An arginine on one strand of mL49, a large ribosomal subunit protein from Tigriopus californicus, sits where both chains of an antibody Fv can reach it. Nearby lie a second arginine, a loop bearing a lysine, and a run of greasy side chains leading away from a helix.

Target: MLPVYIHHNIKSQVMRTKVARVDGDLFALRDDLKKFLFERYQMDFISQVGEVYGKVIFRGDFEQDFKEFLIAKGF

Starting Fv: VH: EVKLEESGGGLVQPGGSMKLSCAASGFNFSHFYHDWVRQSPEKGLEWVAEIKSKSQNYAIHYAESVKGRFTVSRDDSKSSVYLQMNSLRAEDTGIYYCSGNYLQYWGQGTLVTVSA VL: QVVLTQSPGIMSASPGEKVTITCSASSSVDEIYWFQQKPGTSPKLWIYSTSNLASGVPARFRGSGSGTSYSLTISRMEAEDAATYYCQQEDGYPWTFGGGTKLEIK

The two are predicted to dock like this:
Amino acid sequence: MLPVYIHHNIKSQVMRTKVARVDGDLFALRDDLKKFLFERYQMDFISQVGEVYGKVIFRGDFEQDFKEFLIAKGF
Amino acid sequence: EVKLEESGGGLVQPGGSMKLSCAASGFNFSHFYHDWVRQSPEKGLEWVAEIKSKSQNYAIHYAESVKGRFTVSRDDSKSSVYLQMNSLRAEDTGIYYCSGNYLQYWGQGTLVTVSA
Amino acid sequence: QVVLTQSPGIMSASPGEKVTITCSASSSVDEIYWFQQKPGTSPKLWIYSTSNLASGVPARFRGSGSGTSYSLTISRMEAEDAATYYCQQEDGYPWTFGGGTKLEIK
Repeated sequence: MLPVYIHHNIKSQVMRTKVARVDGDLFALRDDLKKFLFERYQMDFISQVGEVYGKVIFRGDFEQDFKEFLIAKGF
Repeated sequence: EVKLEESGGGLVQPGGSMKLSCAASGFNFSHFYHDWVRQSPEKGLEWVAEIKSKSQNYAIHYAESVKGRFTVSRDDSKSSVYLQMNSLRAEDTGIYYCSGNYLQYWGQGTLVTVSA
Repeated sequence: QVVLTQSPGIMSASPGEKVTITCSASSSVDEIYWFQQKPGTSPKLWIYSTSNLASGVPARFRGSGSGTSYSLTISRMEAEDAATYYCQQEDGYPWTFGGGTKLEIK
């Protein structure tokens, strides 16, 4: 199972897509994901790095997009 | 480059109607939520309405102050969002902004003046 | 609905001064967003998810806080930082903004 999941705030219905259990450079992964999304959507999406918990988090619904990205990278 | 451009503002009498448009370009419009936010000297910034994407069944939310009077809609084939405003009141006066992706991108705004 | 109260409403700072603007929420929120607005322009996302600088925002800006208490800090005031700053929450509908803090340069 790929380490990509969505947290959905029920009240505001804001969705965040998280990539967890990331070994290596979290900022490099975040940058790669930003570039990947920019190629698809022509937008620079809000993101953050949770260094303590090893997560990269994007605001929006990118679950399928990030699963495809990770599969293409051999995960 | 992401662009959002509002149009349709102007002067209208209380009780009147007006339709605002927001044309989007430079991005995959159909994937994103869009919001209307207005600004006045008296109330500052006030969120008005949101319409979600197709993946969220185009769900709509309104501020209580406009519910029943305003209708938000979108046409993904035209990359456009609309705000139909009915039964306008003086307190609806302000600059109306169209925004995309949870208030990340904003247009230049269009002025709506509700005055006798 | 969550009410955001900003303090101060207006302030002035000399070049090089440290500036702190606060945003108090009527109930706990997960995070706060900050917008900068200059006269005649639309608001610009400035700080997202409490502490992350938007693209192009100078490193002298910092966001912090949790629960009901949040702040925006400028380590050294510059003339270009003069603007109105709004905090915003999206923890629940309706999304709400603070009343704004107008920051002027001395």

Every structure and outcome here comes from a computer model, so treat them as plausible predictions that nobody has measured. Numbering runs sequentially along each chain, not by an antibody scheme. Binder residues are marked heavy-chain or light-chain; the rest are the target's. The working design is the best so far, initially the starting Fv.

## Two backbone contacts

The first design combines heavy-chain Asn28→Asp and light-chain Tyr48→Arg. The asparagine, in CDR-H1, rests on Tyr41 and shares a backbone hydrogen bond with it. The framework tyrosine covers Ile46 and hydrogen-bonds to Ser47's backbone.

Predicted affinity declines from the working design. The model cannot place this variant reliably, though charges may be a poor match for these largely nonpolar neighbours.

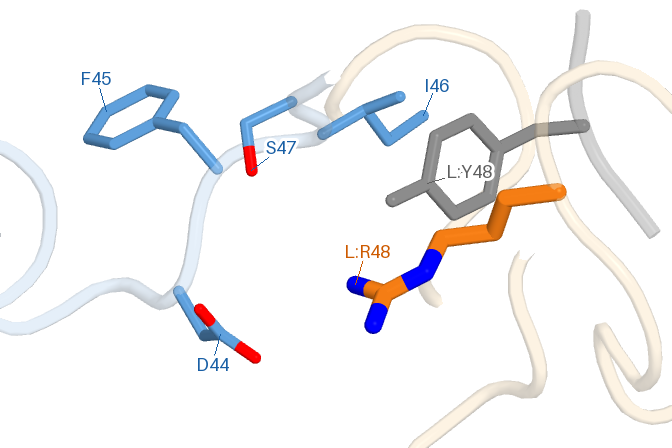
Light-chain Tyr48→Arg near Ile46 and Ser47, with the old side chain gray, the new one orange and target residues blue. Here and below, any dashes link polar atoms that lie close in one sampled model; the description keeps to bonds found in a majority of the models.

## Neighbours in CDR-H1

Next come heavy-chain His31→Phe and Phe32→Met. The histidine touches Tyr41, while the phenylalanine spans Tyr41, Met43 and Phe45.

So here's the deal: predicted binding is about the same, and the working design stands. The new ring reaches Tyr41, Phe45 and Phe62, while the methionine keeps only Met43. One position may be making up for the other.

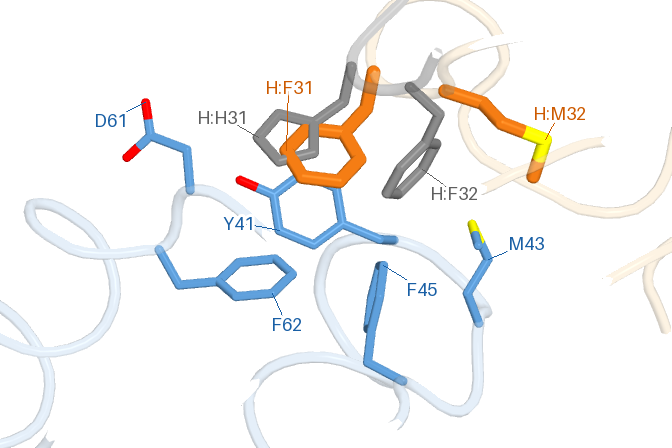
Heavy-chain His31→Phe and Phe32→Met beside Tyr41, Met43, Phe45 and Phe62.

## Three aromatic rings

Heavy-chain Phe32→Tyr, on that same greasy patch, joins light-chain Tyr33→Thr and Tyr48→Met. Light-chain Tyr33 hydrogen-bonds to Arg16 and leans on Arg59; light-chain Tyr48 covers Ile46.

The predicted outcome is a loss of binding. No dependable pose emerges, although threonine is plausibly too short to serve both arginines.

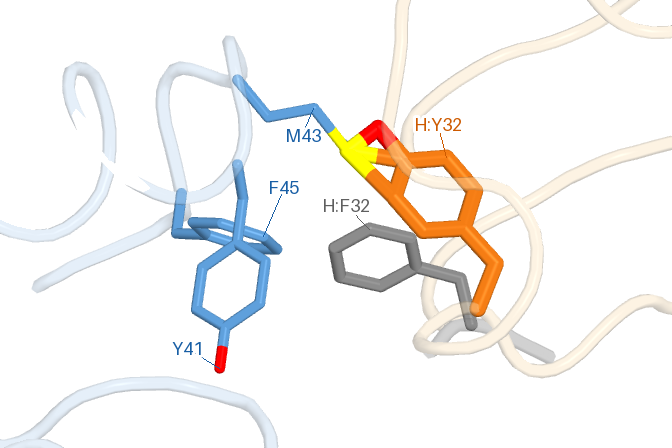
Heavy-chain Phe32→Tyr with Tyr41, Met43 and Phe45.

## CDR-H2 and CDR-H3

This design makes heavy-chain Lys52→Gly and Gln104→Met. The lysine grazes Gln13, and the glutamine hydrogen-bonds to Asp44's backbone while lying against Ile46.

The model suggests poorer binding and leaves the placement uncertain. Methionine cannot donate glutamine's side-chain hydrogen bond, which may matter.

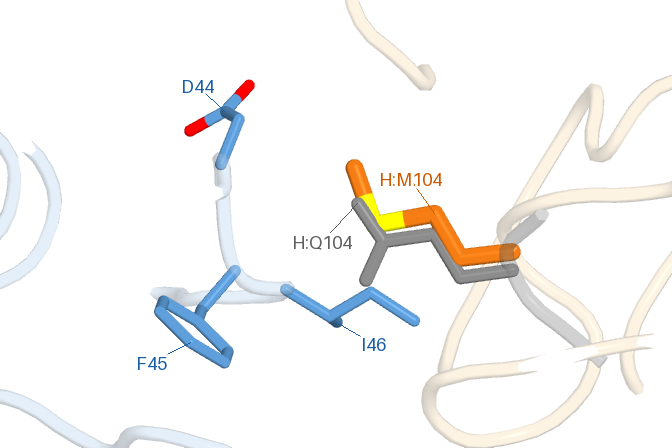
Heavy-chain Gln104→Met near Asp44, Phe45 and Ile46.

## Around Ile46

Heavy-chain Gln104→Arg and light-chain Tyr48→Ser alter two residues touching Ile46. Light-chain Tyr33→Phe removes the hydroxyl from Arg16's hydrogen-bond partner.

Computed affinity falls below the working design's. Each edit disturbs a hydrogen-bonding residue, but without a trustworthy pose the cause stays open.

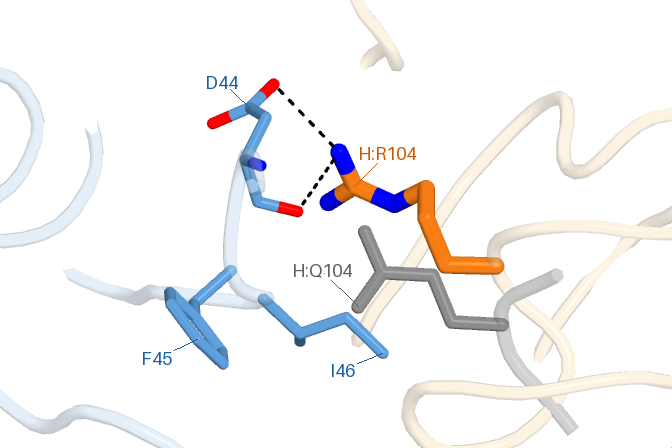
Heavy-chain Gln104→Arg beside Asp44, Phe45 and Ile46.

## A tryptophan and two lysines

The heavy-chain edits are Phe32→Trp, Tyr33→Lys and Tyr102→Lys. The first sits on the Tyr41 patch and the second brushes Met15. The third, in CDR-H3, lies on Val14 and Arg59, with its backbone hydrogen-bonded to the arginine.

This variant is expected to bind worse, and it finds no settled pose. Positive charge beside Arg59 is one suspect, and tryptophan's bulk another.

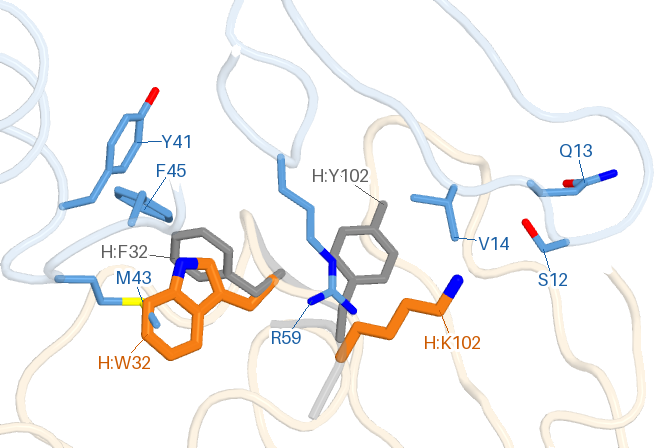
Heavy-chain Tyr102→Lys and Phe32→Trp, overlaid on the earlier design's pose, with Val14, Arg59, Tyr41 and Phe45.

## Partners of Met43 and Arg16

Heavy-chain Phe27→Leu changes a contact with Met43. Light-chain Glu31→Asp and Tyr33→Arg change, respectively, a salt bridge and a hydrogen bond to Arg16.

The result is a predicted loss of binding, again with no reliable geometry. A shorter acid and an added arginine could both sit badly against the target's arginines.

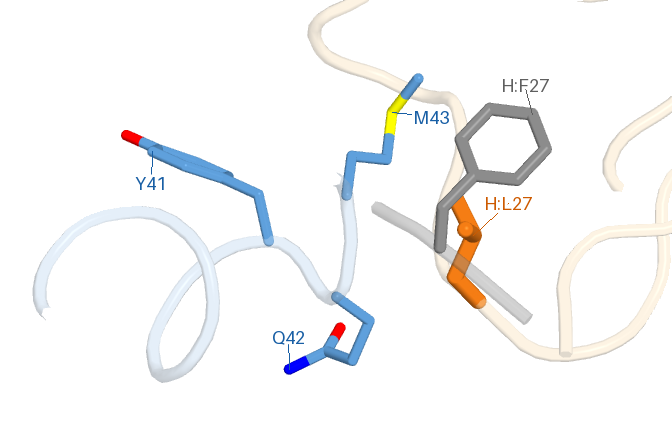
Heavy-chain Phe27→Leu, overlaid on the earlier design's pose, near Tyr41, Gln42 and Met43.

## CDR-H1 and CDR-L3

Heavy-chain Phe32→Met returns to the Tyr41 patch, now with light-chain Gly92→Asp and Trp95→Phe. The glycine only skims Lys11 and Ser12, and the tryptophan skims Ser12 and Val14.

Modelling points to better binding, and this becomes the working design. The aspartate settles against Lys11, the phenylalanine against Val14 and the methionine against Met43. Heavy-chain Asn101 also gains a backbone hydrogen bond to Arg59. Complementary charge and a snugger ring may help, though no edit is isolated.

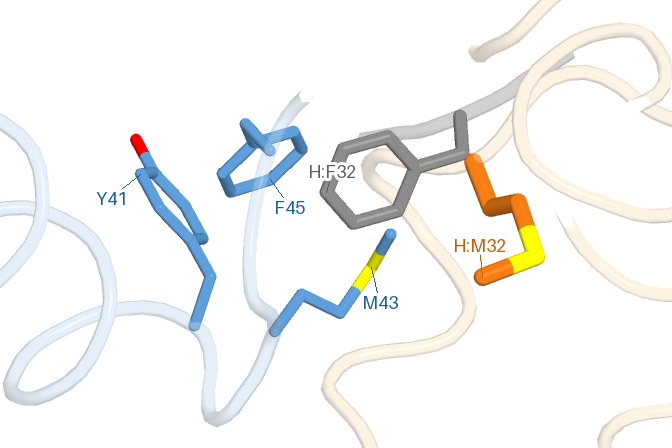
Heavy-chain Phe32→Met with Tyr41, Met43 and Phe45.

## Two added rings

Heavy-chain His31→Phe is paired with heavy-chain Gln56→Tyr. The histidine now touches Tyr41, Phe45 and Phe62, and the CDR-H2 glutamine rests on Met15.

Predicted affinity drops. The model offers no firm pose, so contacts cannot explain why.

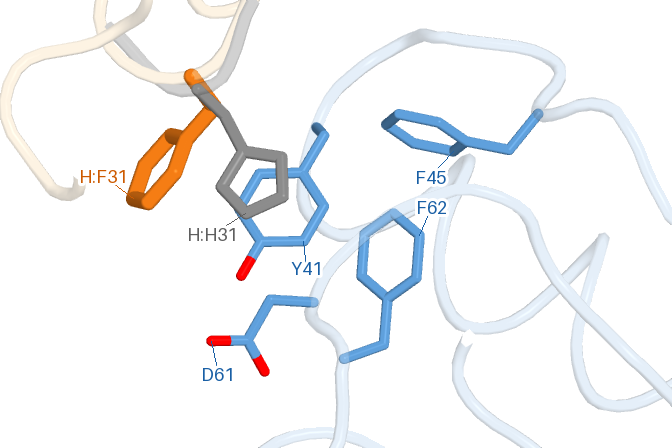
Heavy-chain His31→Phe among Tyr41, Phe45 and Phe62.

## Three polar residues

This design carries heavy-chain Gln56→Trp and Asn101→Ile, plus light-chain Asp91→Gln. The glutamine touches Met15, and the asparagine touches Met43 and Phe45 while its backbone bonds to Arg59. The aspartate's backbone bonds to Ser12.

Here the model expects far worse binding and cannot settle on a pose. Bulky or branched side chains might strain these loops.

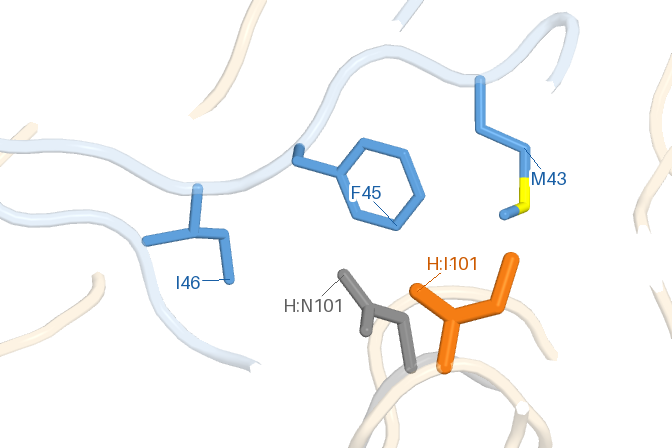
Heavy-chain Asn101→Ile near Met43, Phe45 and Ile46.

## Aromatic to aliphatic

Heavy-chain Phe27→Val and light-chain Tyr93→Leu replace rings that lie against Met43 and Ser12, respectively.

The outcome is a large predicted gain, and both edits carry forward. Valine keeps the Met43 contact, while leucine touches Ser12 and Gln13 and pairs backbone to backbone with Lys11. New backbone hydrogen bonds also link heavy-chain Asn28 to Gln42 and heavy-chain Tyr102 to Arg59. Smaller side chains probably let the main chains approach more closely.

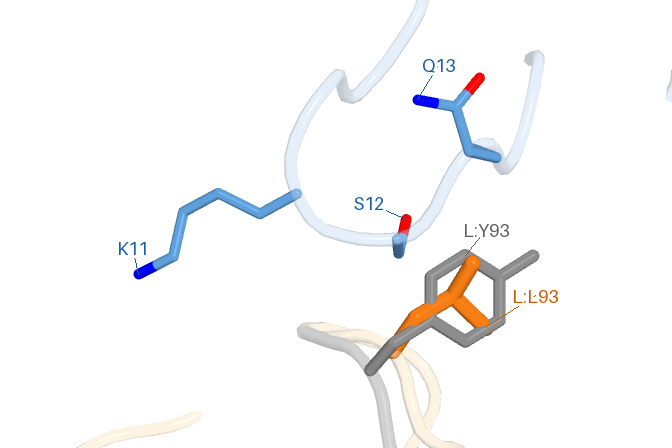
Light-chain Tyr93→Leu alongside Lys11, Ser12 and Gln13.

## Two tyrosines and an aspartate

Heavy-chain Tyr33→Val and Tyr102→Lys come with light-chain Asp91→Arg. The first tyrosine brushes Met15 and Asp61. The second covers Val14 and Arg59 and hydrogen-bonds to Arg59 and Met15's backbone. The aspartate's backbone now bonds to Asn9.

The calculation suggests poorer binding. Valine makes no lasting contact, lysine retains only Arg59, and the new arginine keeps the Asn9 bond but sits close to Lys11. Lost packing and charge repulsion are likely contributors.

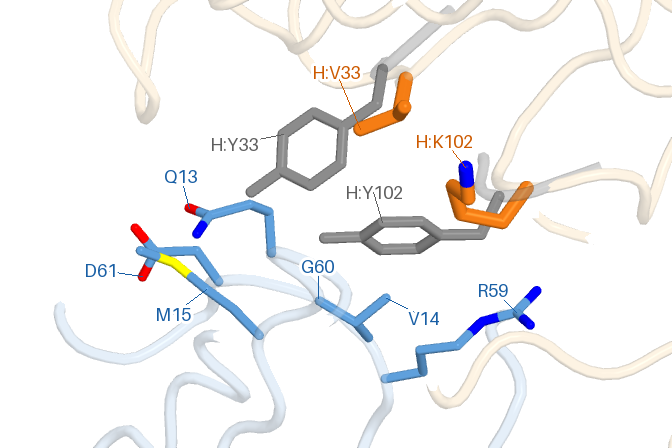
Heavy-chain Tyr102→Lys and Tyr33→Val with Val14, Met15, Arg59 and Asp61.

## A histidine, an acid and a ring

Heavy-chain His31→Ile changes a residue that touches Tyr41 and Phe62 and hydrogen-bonds to Asp61's backbone. Light-chain Glu31→Gln neutralizes a salt-bridge partner of Arg16, and light-chain Phe95→Leu alters a Val14 contact.

Modelled affinity declines. Isoleucine touches Tyr41 and Phe45 without the hydrogen bond, glutamine merely grazes Arg16 and Gln48, and leucine loses steady hold of the target. Any of these losses could contribute.

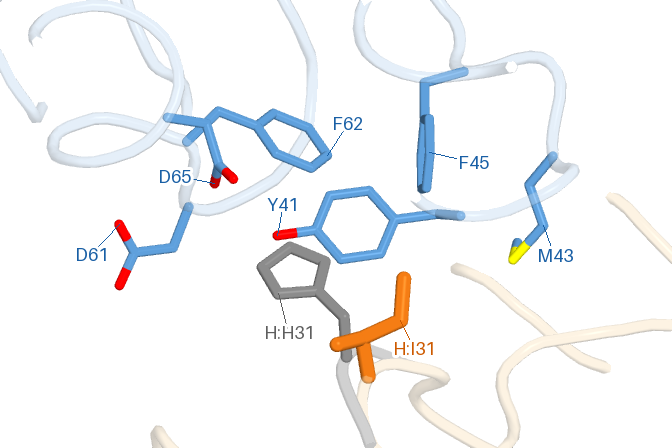
Heavy-chain His31→Ile near Tyr41, Phe45, Asp61 and Phe62.

## CDR-L2 and CDR-L3

The light-chain edits are Ser49→Gln and Asp92→Tyr. The serine skims Ile46 and Gln48, and the aspartate now forms a salt bridge with Lys11.

This one is predicted to bind far worse. Glutamine reaches Ile46 and tyrosine still touches Lys11, but the salt bridge is gone. So are light-chain Glu90's bridge to Arg16 and heavy-chain Tyr102's backbone bond to Arg59. Extra packing seems a poor trade for those polar links.

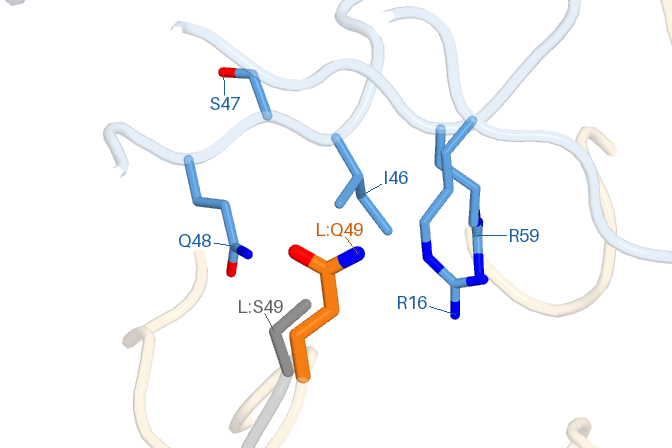
Light-chain Ser49→Gln beside Ile46, Ser47 and Gln48.

## At the rim

Heavy-chain Gly26→Pro and Tyr33→Val join light-chain Ser49→Val. All three originals make only glancing contact: glycine with Gln42, tyrosine with Met15 and Asp61, and serine with Ile46 and Gln48.

The computed outcome is weaker binding. The light-chain valine meets Gln48, but neither new heavy-chain residue holds a contact, and heavy-chain Asn28 lets go of Tyr41 and Gln42. Proline may bend CDR-H1 away from them.

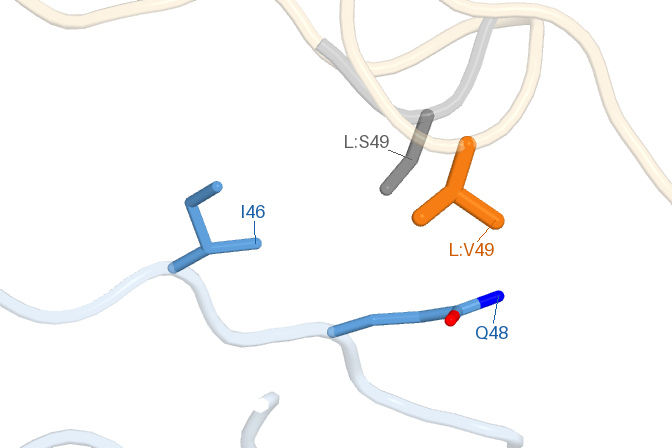
Light-chain Ser49→Val with Ile46 and Gln48.

## Heavy-chain 28 and light-chain 93

Heavy-chain Asn28→Ile replaces a residue hydrogen-bonded to Arg40, Tyr41 and Gln42. Light-chain Leu93→Tyr restores the original ring where leucine pairs with Lys11's backbone and touches Ser12 and Gln13.

The model suggests much poorer binding. Isoleucine only rests on Tyr41, and tyrosine engages Ser12 but drops Lys11 and Gln13. Light-chain Glu90 also loses its Arg16 bridge. Bulk at these positions may obstruct backbone pairing.

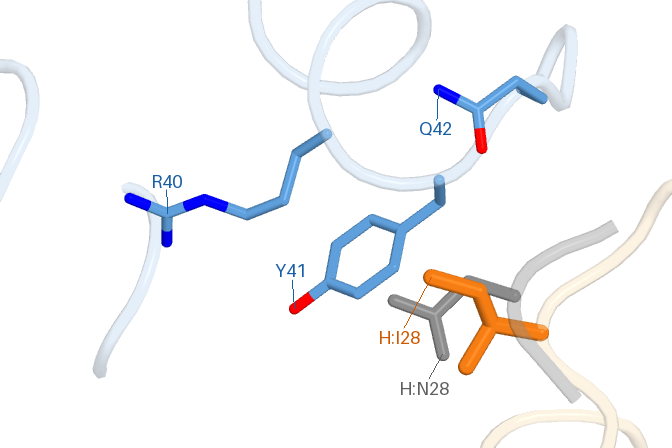
Heavy-chain Asn28→Ile near Arg40, Tyr41 and Gln42.

## Side-chain lengths

Heavy-chain Asn28→Ala trims that same asparagine. Heavy-chain Asn101→Gln lengthens a residue touching Phe45 and Arg59. Light-chain Glu90→Asp shortens an acid that bridges Arg16 and Arg59 and contacts Ser12 and Val14.

Predicted affinity improves, making this the working design. Alanine gives up the Arg40 bond but keeps those to Tyr41 and Gln42, which use its backbone. The other two retain their partners, so the contacts do not explain the gain.

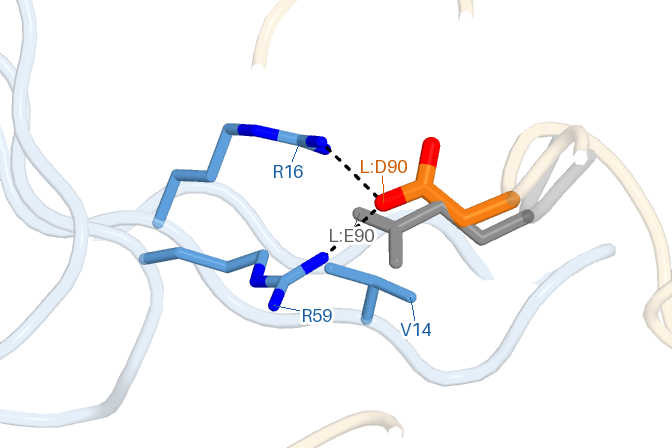
Light-chain Glu90→Asp with Val14, Arg16 and Arg59.

## Moving a tyrosine

Heavy-chain Gln56→Tyr is combined with light-chain Tyr48→Thr. The glutamine touches Met15 and hydrogen-bonds to Asp61, and the light-chain tyrosine rests on Ile46.

This variant is expected to bind better, and both edits stay. The new tyrosine keeps glutamine's contacts and adds packing against Asp61, while threonine still reaches Ile46. Heavy-chain Met32 shifts from Met43 to Tyr41 and Phase-neighbouring Phe45, and heavy-chain Gln101 picks up Met43. Broader packing may outweigh hydrogen bonds lost to Asp44 and Arg59. Gln56→Tyr appeared in a losing design earlier, so context probably matters.

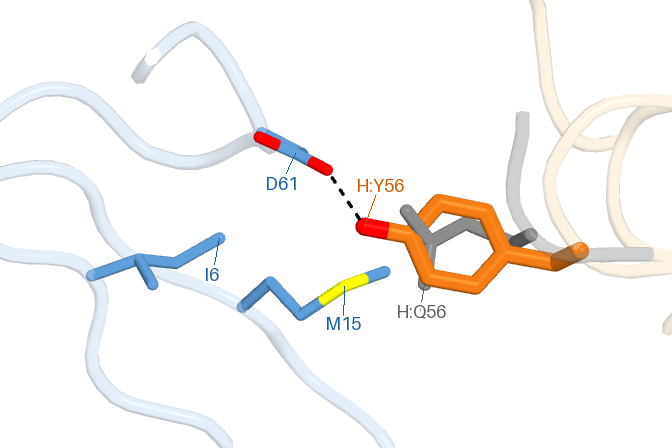
Heavy-chain Gln56→Tyr near Ile6, Met15 and Asp61.

## What the target wants

That design is the overall best, with a confidently modelled interface and far better predicted binding than the start.

Final Fv: VH: EVKLEESGGGLVQPGGSMKLSCAASGVAFSHMYHDWVRQSPEKGLEWVAEIKSKSYNYAIHYAESVKGRFTVSRDDSKSSVYLQMNSLRAEDTGIYYCSGQYLQYWGQGTLVTVSA VL: QVVLTQSPGIMSASPGEKVTITCSASSSVDEIYWFQQKPGTSPKLWITSTSNLASGVPARFRGSGSGTSYSLTISRMEAEDAATYYCQQDDDLPFTFGGGTKLEIK

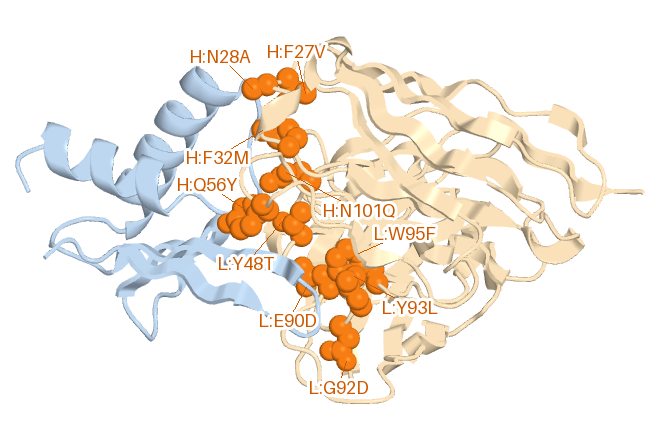
The final complex, with the target pale blue, the binder pale orange and side chains that differ from the start shown as orange spheres.

Edits always came in groups, so single-position lessons are inferences. On the basic face, the predictions favor acids: light-chain Glu31 for Arg16, light-chain Asp90 for Arg16 and Arg59, and light-chain Asp92 for Lys11. They also favor keeping light-chain Tyr33 and heavy-chain Tyr102 against Arg59, with light-chain Phe95 on Val14 and heavy-chain Tyr56 over Met15 and Asp61.

Along Tyr41, Met43, Phe45 and Ile46, they favor modest, uncharged side chains: heavy-chain Val27, His31, Met32, Gln101 and Gln104, and light-chain Thr48. Heavy-chain Ala28 and light-chain Leu93 appear to leave room for backbone pairing with Tyr41 and Lys11.

The predictions argue against adding positive charge near Lys11, Arg16 or Arg59, removing the acids that face them, and crowding or kinking the loops that pair with the target's backbone.